The target is the probable cyclic pyranopterin monophosphate synthase (MoaC) of Pyrobaculum aerophilum.

Target sequence: MIVDISKKPDVFRYARASANADVKKCNTAVAAKAATVASRYLPFLHPLPLSATAWCKDGKFYVEGIAHWQTGVEMDVLFGVLVGLLGSGAVKIENLRVEIKQKQTTPPIIENVNTSEAPITREGDLVASAYGRMKVVNLDIVKNPVEKGHPIYAAQTAAALNAKRLCELLGGPCPSVQHFKIEIITSDSVEVRTFIKARDITPAPEALFSAGVALLTIWDMIKKYEKDENGQYPYTYISELHLD

Starting nanobody, numbered sequentially along its chain: EVQLVESGGGLVQPGGSLTLSCAASGFTFSSYWLAWYRQAPGKKRELVAGISSGGSTFYMDSVKGRFTISRDNAKNSVYLQMNSLRAEDTAVYYCAAEYGDSYIDYWGQGTLVTVSS

Predicted complex (target, then binder):
Amino acid sequence: MIVDISKKPDVFRYARASANADVKKCNTAVAAKAATVASRYLPFLHPLPLSATAWCKDGKFYVEGIAHWQTGVEMDVLFGVLVGLLGSGAVKIENLRVEIKQKQTTPPIIENVNTSEAPITREGDLVASAYGRMKVVNLDIVKNPVEKGHPIYAAQTAAALNAKRLCELLGGPCPSVQHFKIEIITSDSVEVRTFIKARDITPAPEALFSAGVALLTIWDMIKKYEKDENGQYPYTYISELHLD
Amino acid sequence: EVQLVESGGGLVQPGGSLTLSCAASGFTFSSYWLAWYRQAPGKKRELVAGISSGGSTFYMDSVKGRFTISRDNAKNSVYLQMNSLRAEDTAVYYCAAEYGDSYIDYWGQGTLVTVSS
Repeated sequence: MIVDISKKPDVFRYARASANADVKKCNTAVAAKAATVASRYLPFLHPLPLSATAWCKDGKFYVEGIAHWQTGVEMDVLFGVLVGLLGSGAVKIENLRVEIKQKQTTPPIIENVNTSEAPITREGDLVASAYGRMKVVNLDIVKNPVEKGHPIYAAQTAAALNAKRLCELLGGPCPSVQHFKIEIITSDSVEVRTFIKARDITPAPEALFSAGVALLTIWDMIKKYEKDENGQYPYTYISELHLD
Repeated sequence: EVQLVESGGGLVQPGGSLTLSCAASGFTFSSYWLAWYRQAPGKKRELVAGISSGGSTFYMDSVKGRFTISRDNAKNSVYLQMNSLRAEDTAVYYCAAEYGDSYIDYWGQGTLVTVSS
């Protein structure tokens, strides 16, 4: 279910997300663009007119966004960080989190940004798998239906659809997906493993992307229960996301 | 002016029961997600139970089977029936309201529950 917001007034909504990754150049243009279209990929996000900025500093990649709209923008900027890092050639991502989320009356201060593009050539194995882990406060809710649907089943579906869609965001050649498999386990955290076979080019970015999308879909479906009293996520984040 | 006013807190012995009430005004109550949070001294505020506009309920594991959340849209009120109370249930209990799914819009001032022999 996409939650009913028809009566919610417009307010300035701000969020900043970040992750750690070791990349040579940061694809900030792809990150900012991806954030503005995140609702096309994360199935329960409301569309909104997002303004987004991305940068990297000291081994961290950042996306911030603002909208004068009915919904928050934290999931959109998280998605921007994920795609931006994949577009920067990242194979290991750590601590993908919301740094801050708030209502504002003024736009954020725009920082200097670096812009680069990832290589469009994809060399590597035609079989790839990825692993992701997300820390959450309320593990039990992940195993049960919520008002938006069942978090695990929704995440499996969103991941399968998105395994074929990363190249819409990155450009360049698209793998022809021949097989996709996903497993989601709830232990002391939410763990995901994706497996992809492709015909002509490596699907390694798609294995990472689909794993990240699964975790972000779960996060979005349970976020009402993960927030603290100030609307922040101090204990909810994707701790690791990497190729196997 | 939006108000959420909790009542029904107090001192109770272990194994006892209390009913918390939260009366709401100043907004369209029936469209909101309603919840009870609690905060023990020196601890983070935590979600205890929630109820959607459609009546779907959530409970944290430690209260499941002991606590029941309910809402009465005609009275603009949300309730927490607390049974089989334990010392670890001692906290200030807060009523919260959220429309949509991004940010808690309104908080009550809290009501103290003390479980002590």

All structures and binding effects described here are inferred by computation, and none has been measured.

Round 1 tries S56D/F58Y in the binder's CDR2, and the pair is predicted to impair binding. In the starting design, S56 has no lasting partner, while F58 rests against target I141 and Y225. The variant cannot be placed reliably on the target, so its contacts offer no explanation. The starting design remains the incumbent.

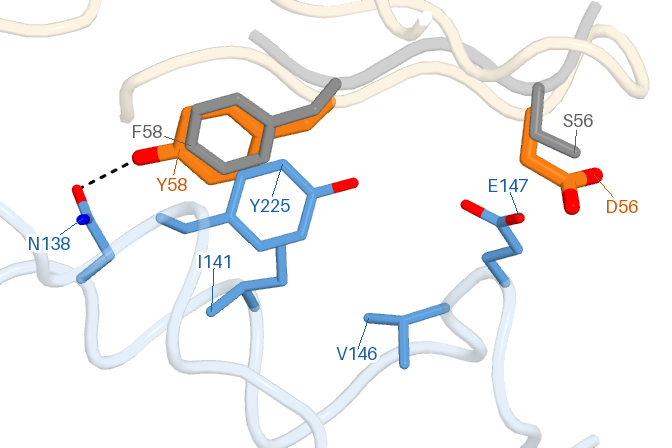
S56D/F58Y is shown near target I141, V146, E147 and Y225, with old side chains in gray, new ones in orange and target residues in blue. Only one of the repeated predictions is pictured each time, with dashes for its possible hydrogen bonds; the discussion ignores those that don't recur across predictions.

In round 2, F58L/D61K is predicted to destabilize the complex. Leucine replaces the ring beside target I141 and Y225, and lysine reverses a framework charge next to target D140. Removing that like-charge pairing looks reasonable on paper, but the pose is again too uncertain to interpret. Neither swap is kept.

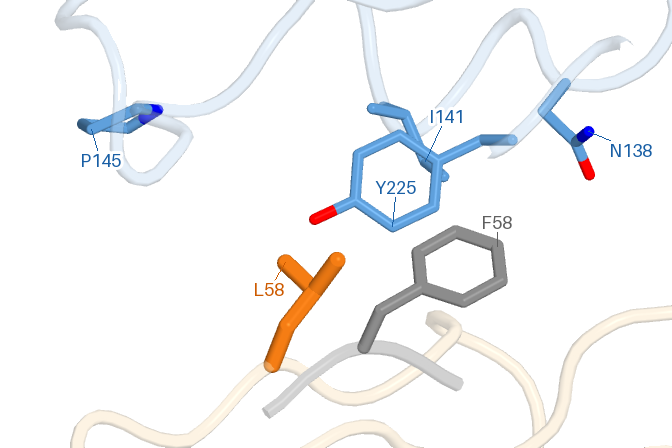
F58L is shown with target N138, I141, P145 and Y225.

Round 3 combines S56D/F58L/Y99W, which is predicted to impair binding severely. The incumbent's Y99, in CDR3, lies along target I5, K7 and K8 and hydrogen bonds to the backbone of S6 and K7. Tryptophan might fit that stretch poorly, but there is no trustworthy pose, and both accompanying swaps have appeared in losing variants. The incumbent stands.

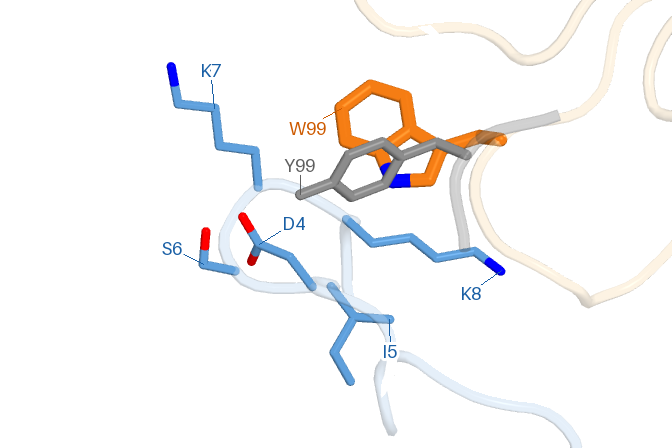
Y99W is shown beside the target segment from D4 to K8.

Round 4 brings W33D/G50Y/F58V/S102D/Y103W and is predicted to stabilize the complex greatly. In CDR1, W33 gives up its packing against target K224 and Y225, and D33 forms a salt bridge with K224, despite sitting near target E147. In CDR2, Y50 covers K224 and Y225 from a position where glycine made no consistent contact. The smaller V58 still reaches target I141 and Y225. In effect, the aromatic cover for this helical patch moves from one binder loop to another.

In CDR3, D102 trades serine's hydrogen bond to the target G72 backbone for salt bridges with target K8 and R13, a plausible match for this basic surface. W103 extends the packing on target K101 and K103 to Q102, and bonds to the backbone of target N230. Binder E98 loses its salt bridge to K224. The gain cannot be assigned to any single swap, and all five pass into the new incumbent.

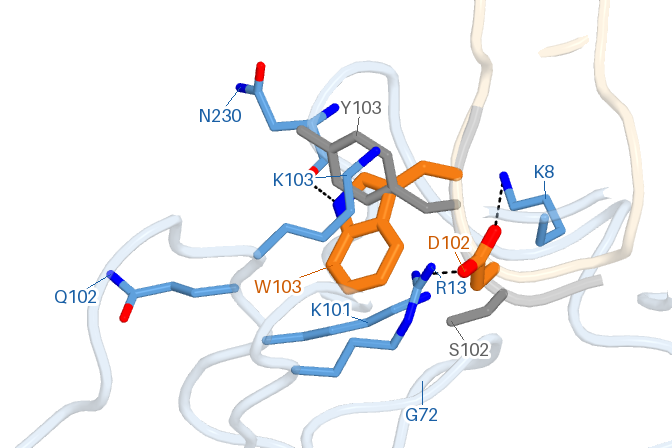
S102D/Y103W is shown among target K8, R13, G72, K101, Q102, K103 and N230.

With D61K/Y99W/W103Y, round 5 is predicted to impair binding. K61 only grazes target D140, whose backbone D61 had hydrogen bonded. W99 keeps target K7 and K8 and reaches P9, but loses tyrosine's hydrogen bond to D4 and its packing on D4 and I5. Y103 stays against the target's K101 to K103 strand, bonding to that backbone instead of N230's. The losses at position 99 are a possible cause, though not an isolated one, and the set is dropped.

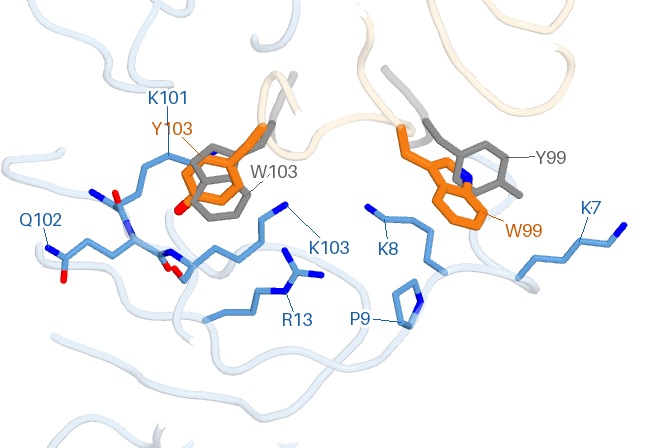
Y99W/W103Y is shown with target K7, K8, P9 and the strand from K101 to K103.

Round 6 tests D61K alone, and predicted binding is essentially unchanged. The swap removes the like charge beside target D140, but also gives up the backbone hydrogen bond and most of the contact, without forming a salt bridge. These effects may cancel. The incumbent keeps D61.

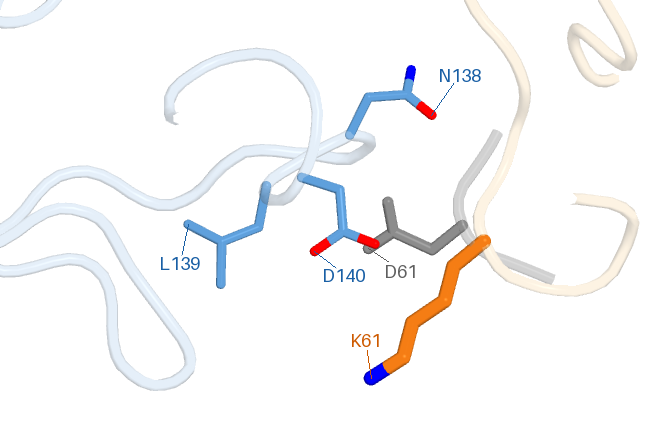
D61K is shown next to target N138, L139 and D140.

Round 7, D61K/G100N/W103Y, is predicted to destabilize the complex. K61 and Y103 behave much as before. Where G100 only brushed the target, N100 presses against target V3 and hydrogen bonds to the D4 backbone. Meanwhile, binder Y99 loses its hold on D4 and I5, so the added side chain may gain its contacts at its neighbour's expense. None of these swaps carries forward.

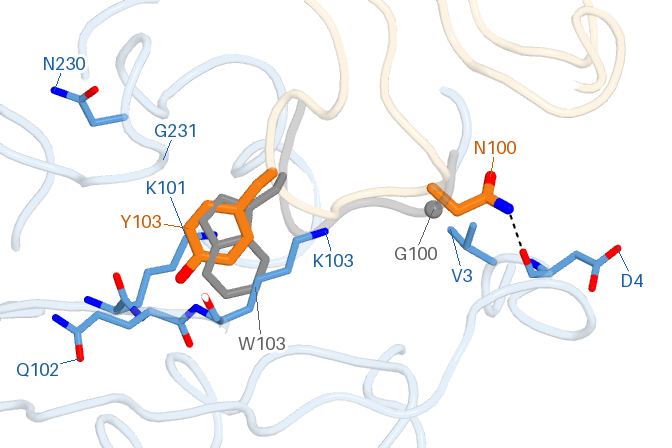
G100N/W103Y is shown with target V3, D4, K101 to K103, N230 and G231.

Round 8 makes S56Y/D101E, which is predicted to improve binding. Y56 reaches target V146 and E147, a loop that serine did not engage. E101 preserves aspartate's salt bridges to target K148 and K223 and its packing on V3, K223 and K224. It remains near the like-charged target D220. The added aromatic packing is the more visible explanation, but the swaps are not tested separately. Both join the incumbent.

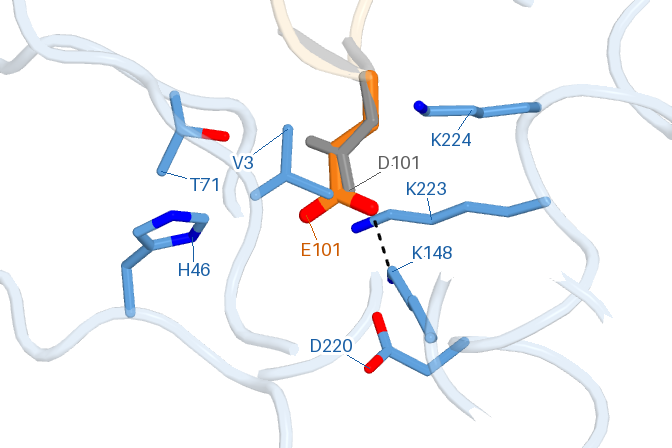
D101E is shown among target V3, K148, D220, K223 and K224.

In round 9, D61K/W103Y is predicted to leave stability about where it was, and the incumbent holds. K61 makes only glancing contact with target N138 and D140. Y103 retains tryptophan's packing on the target strand, adds hydrogen bonds to its backbone and reaches N230 and G231, all without a net benefit. Because this pair is tolerated, Y99W and G100N become the likelier liabilities in rounds 5 and 7, although the incumbent has since changed.

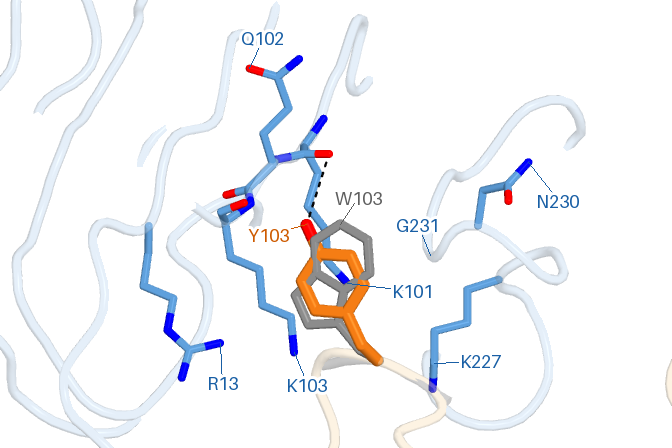
W103Y is shown beside target K101, Q102, K103, N230 and G231.

Round 10 applies S52H/D61K/W103F and is predicted to stabilize the complex slightly. In CDR2, H52 keeps serine's hydrogen bond to target E147, adds one to Y225 and packs against both. K61 lets go of target D140, while F103 covers target K101 to K103 along with N230 and G231. Histidine's wider reach may help, but the small gain belongs to the three swaps together. This variant becomes the incumbent.

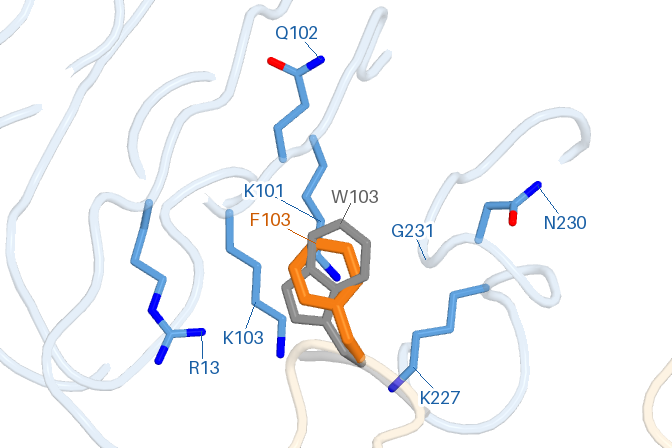
W103F is shown with the target's K101 to K103 strand, N230 and G231.

H52N, in round 11, has no appreciable effect on predicted binding. Asparagine holds the hydrogen bond to target E147 but loses histidine's packing and its bond to Y225. That argues against giving those extra contacts much credit for the previous gain. H52 stays.

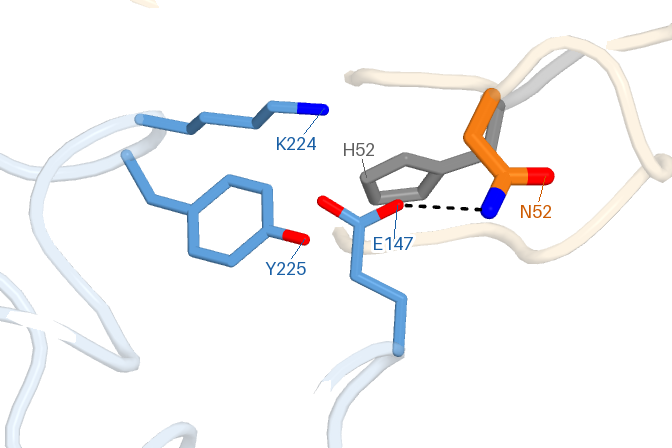
H52N is shown with target E147, K224 and Y225.

Round 12 tries F103Y, which is predicted neither to improve nor to impair binding noticeably. Tyrosine touches the same target residues as phenylalanine and adds hydrogen bonds to the backbone of K101, Q102 and K103. Those bonds may only repay the cost of taking a hydroxyl out of water. The incumbent retains F103.

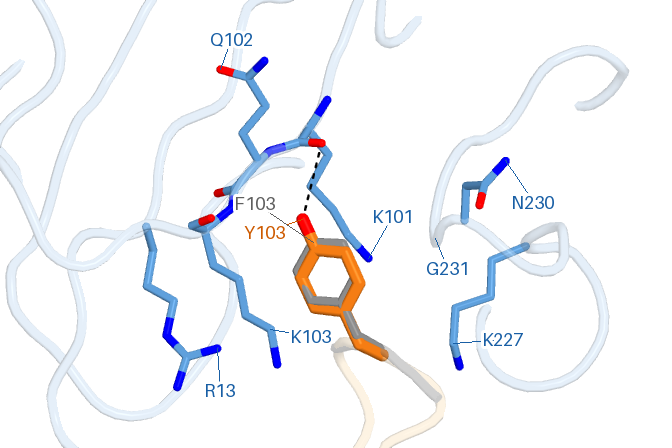
F103Y is shown against target K101, Q102, K103, N230 and G231.

In round 13, Y99W/E101W is predicted to destabilize the complex sharply. W99 loses target D4, I5 and K7 and lies against K8 and Q70. W101 forfeits the salt bridges to target K148 and K223 and moves to V11, R13 and Q70, while binder D102 loses its bridge to K8. A bulky neutral ring seems ill suited to the lysine-lined site, and CDR3 appears displaced, though the two swaps' shares cannot be separated. Both are discarded.

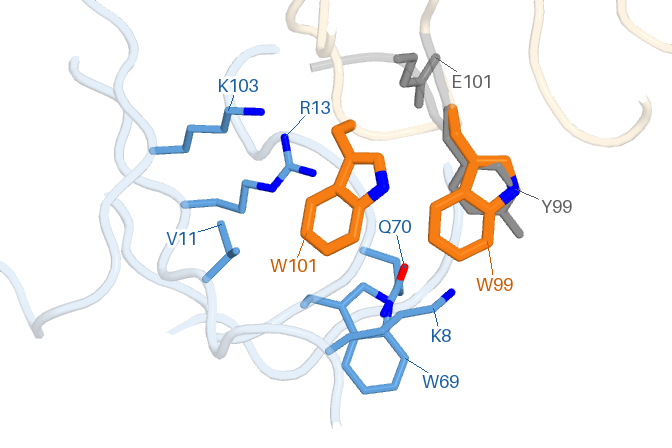
Y99W/E101W is shown near target K8, V11, R13 and Q70, with the old binder laid onto the new pose.

Round 14 makes T57I in CDR2, with little change in predicted stability. Neither threonine nor isoleucine engages the target consistently. Neighbouring Y56 picks up packing on target P145 and E147 to no evident advantage, so T57 is retained.

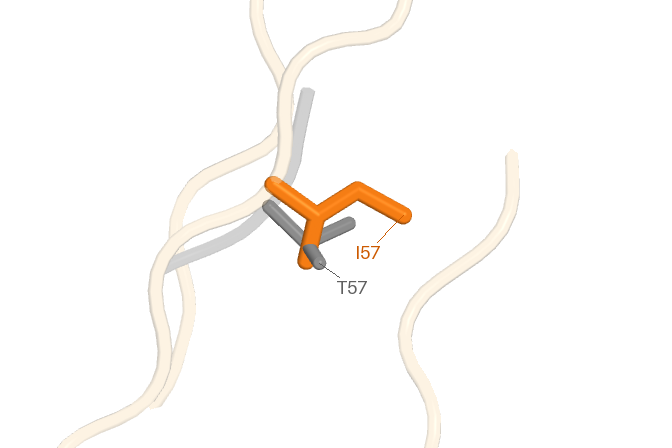
T57I is shown with no target residue close enough to draw.

The best design overall is the incumbent from round 10. It carries W33D/G50Y/S52H/S56Y/F58V/D61K/D101E/S102D/Y103F, has a confidently modelled interface and is predicted to improve binding greatly over the start.

Final sequence: EVQLVESGGGLVQPGGSLTLSCAASGFTFSSYDLAWYRQAPGKKRELVAYIHSGGYTVYMKSVKGRFTISRDNAKNSVYLQMNSLRAEDTAVYYCAAEYGEDFIDYWGQGTLVTVSS

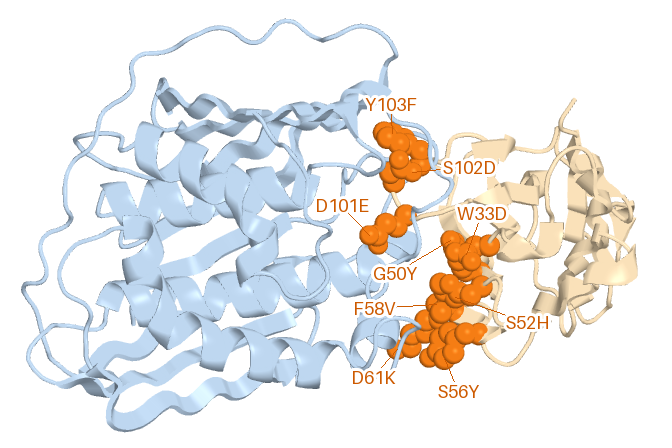
The whole final complex is shown with the target in pale blue, the binder in pale orange and the side chains that differ from the start as orange spheres.

The predictions favor a binder that meets this target's basic residues with acidic side chains. Binder D33 pairs with target K224, E98 with K227, E101 with K148 and K223, D102 with K8 and R13, and D105 with K8. Binder K64 supplies the reverse pairing with target D140. They also favor aromatic and aliphatic cover nearby: binder L47, Y50 and V58 around target Y225, and Y56 against target V146. Much of this arrangement arrives in groups of swaps, so it is better supported as a whole than residue by residue.

In CDR3, the preferred pattern is tyrosine at 99 along the target's N-terminal segment, glycine at 100, an acid at 101 and an aromatic ring at 103, where phenylalanine, tyrosine and tryptophan all appear acceptable. Histidine or asparagine at binder position 52 serves target E147, and the swaps tried singly at 57 and 61 make little difference. The predictions discourage tryptophan at 99 or 101 and asparagine at 100, though each is seen only alongside other swaps. S56D, F58L and F58Y also occur only in losing combinations, for reasons that remain unclear. Extra hydrogen bonds alone are a poor guide to predicted binding here, especially when they cost Y99 its contacts.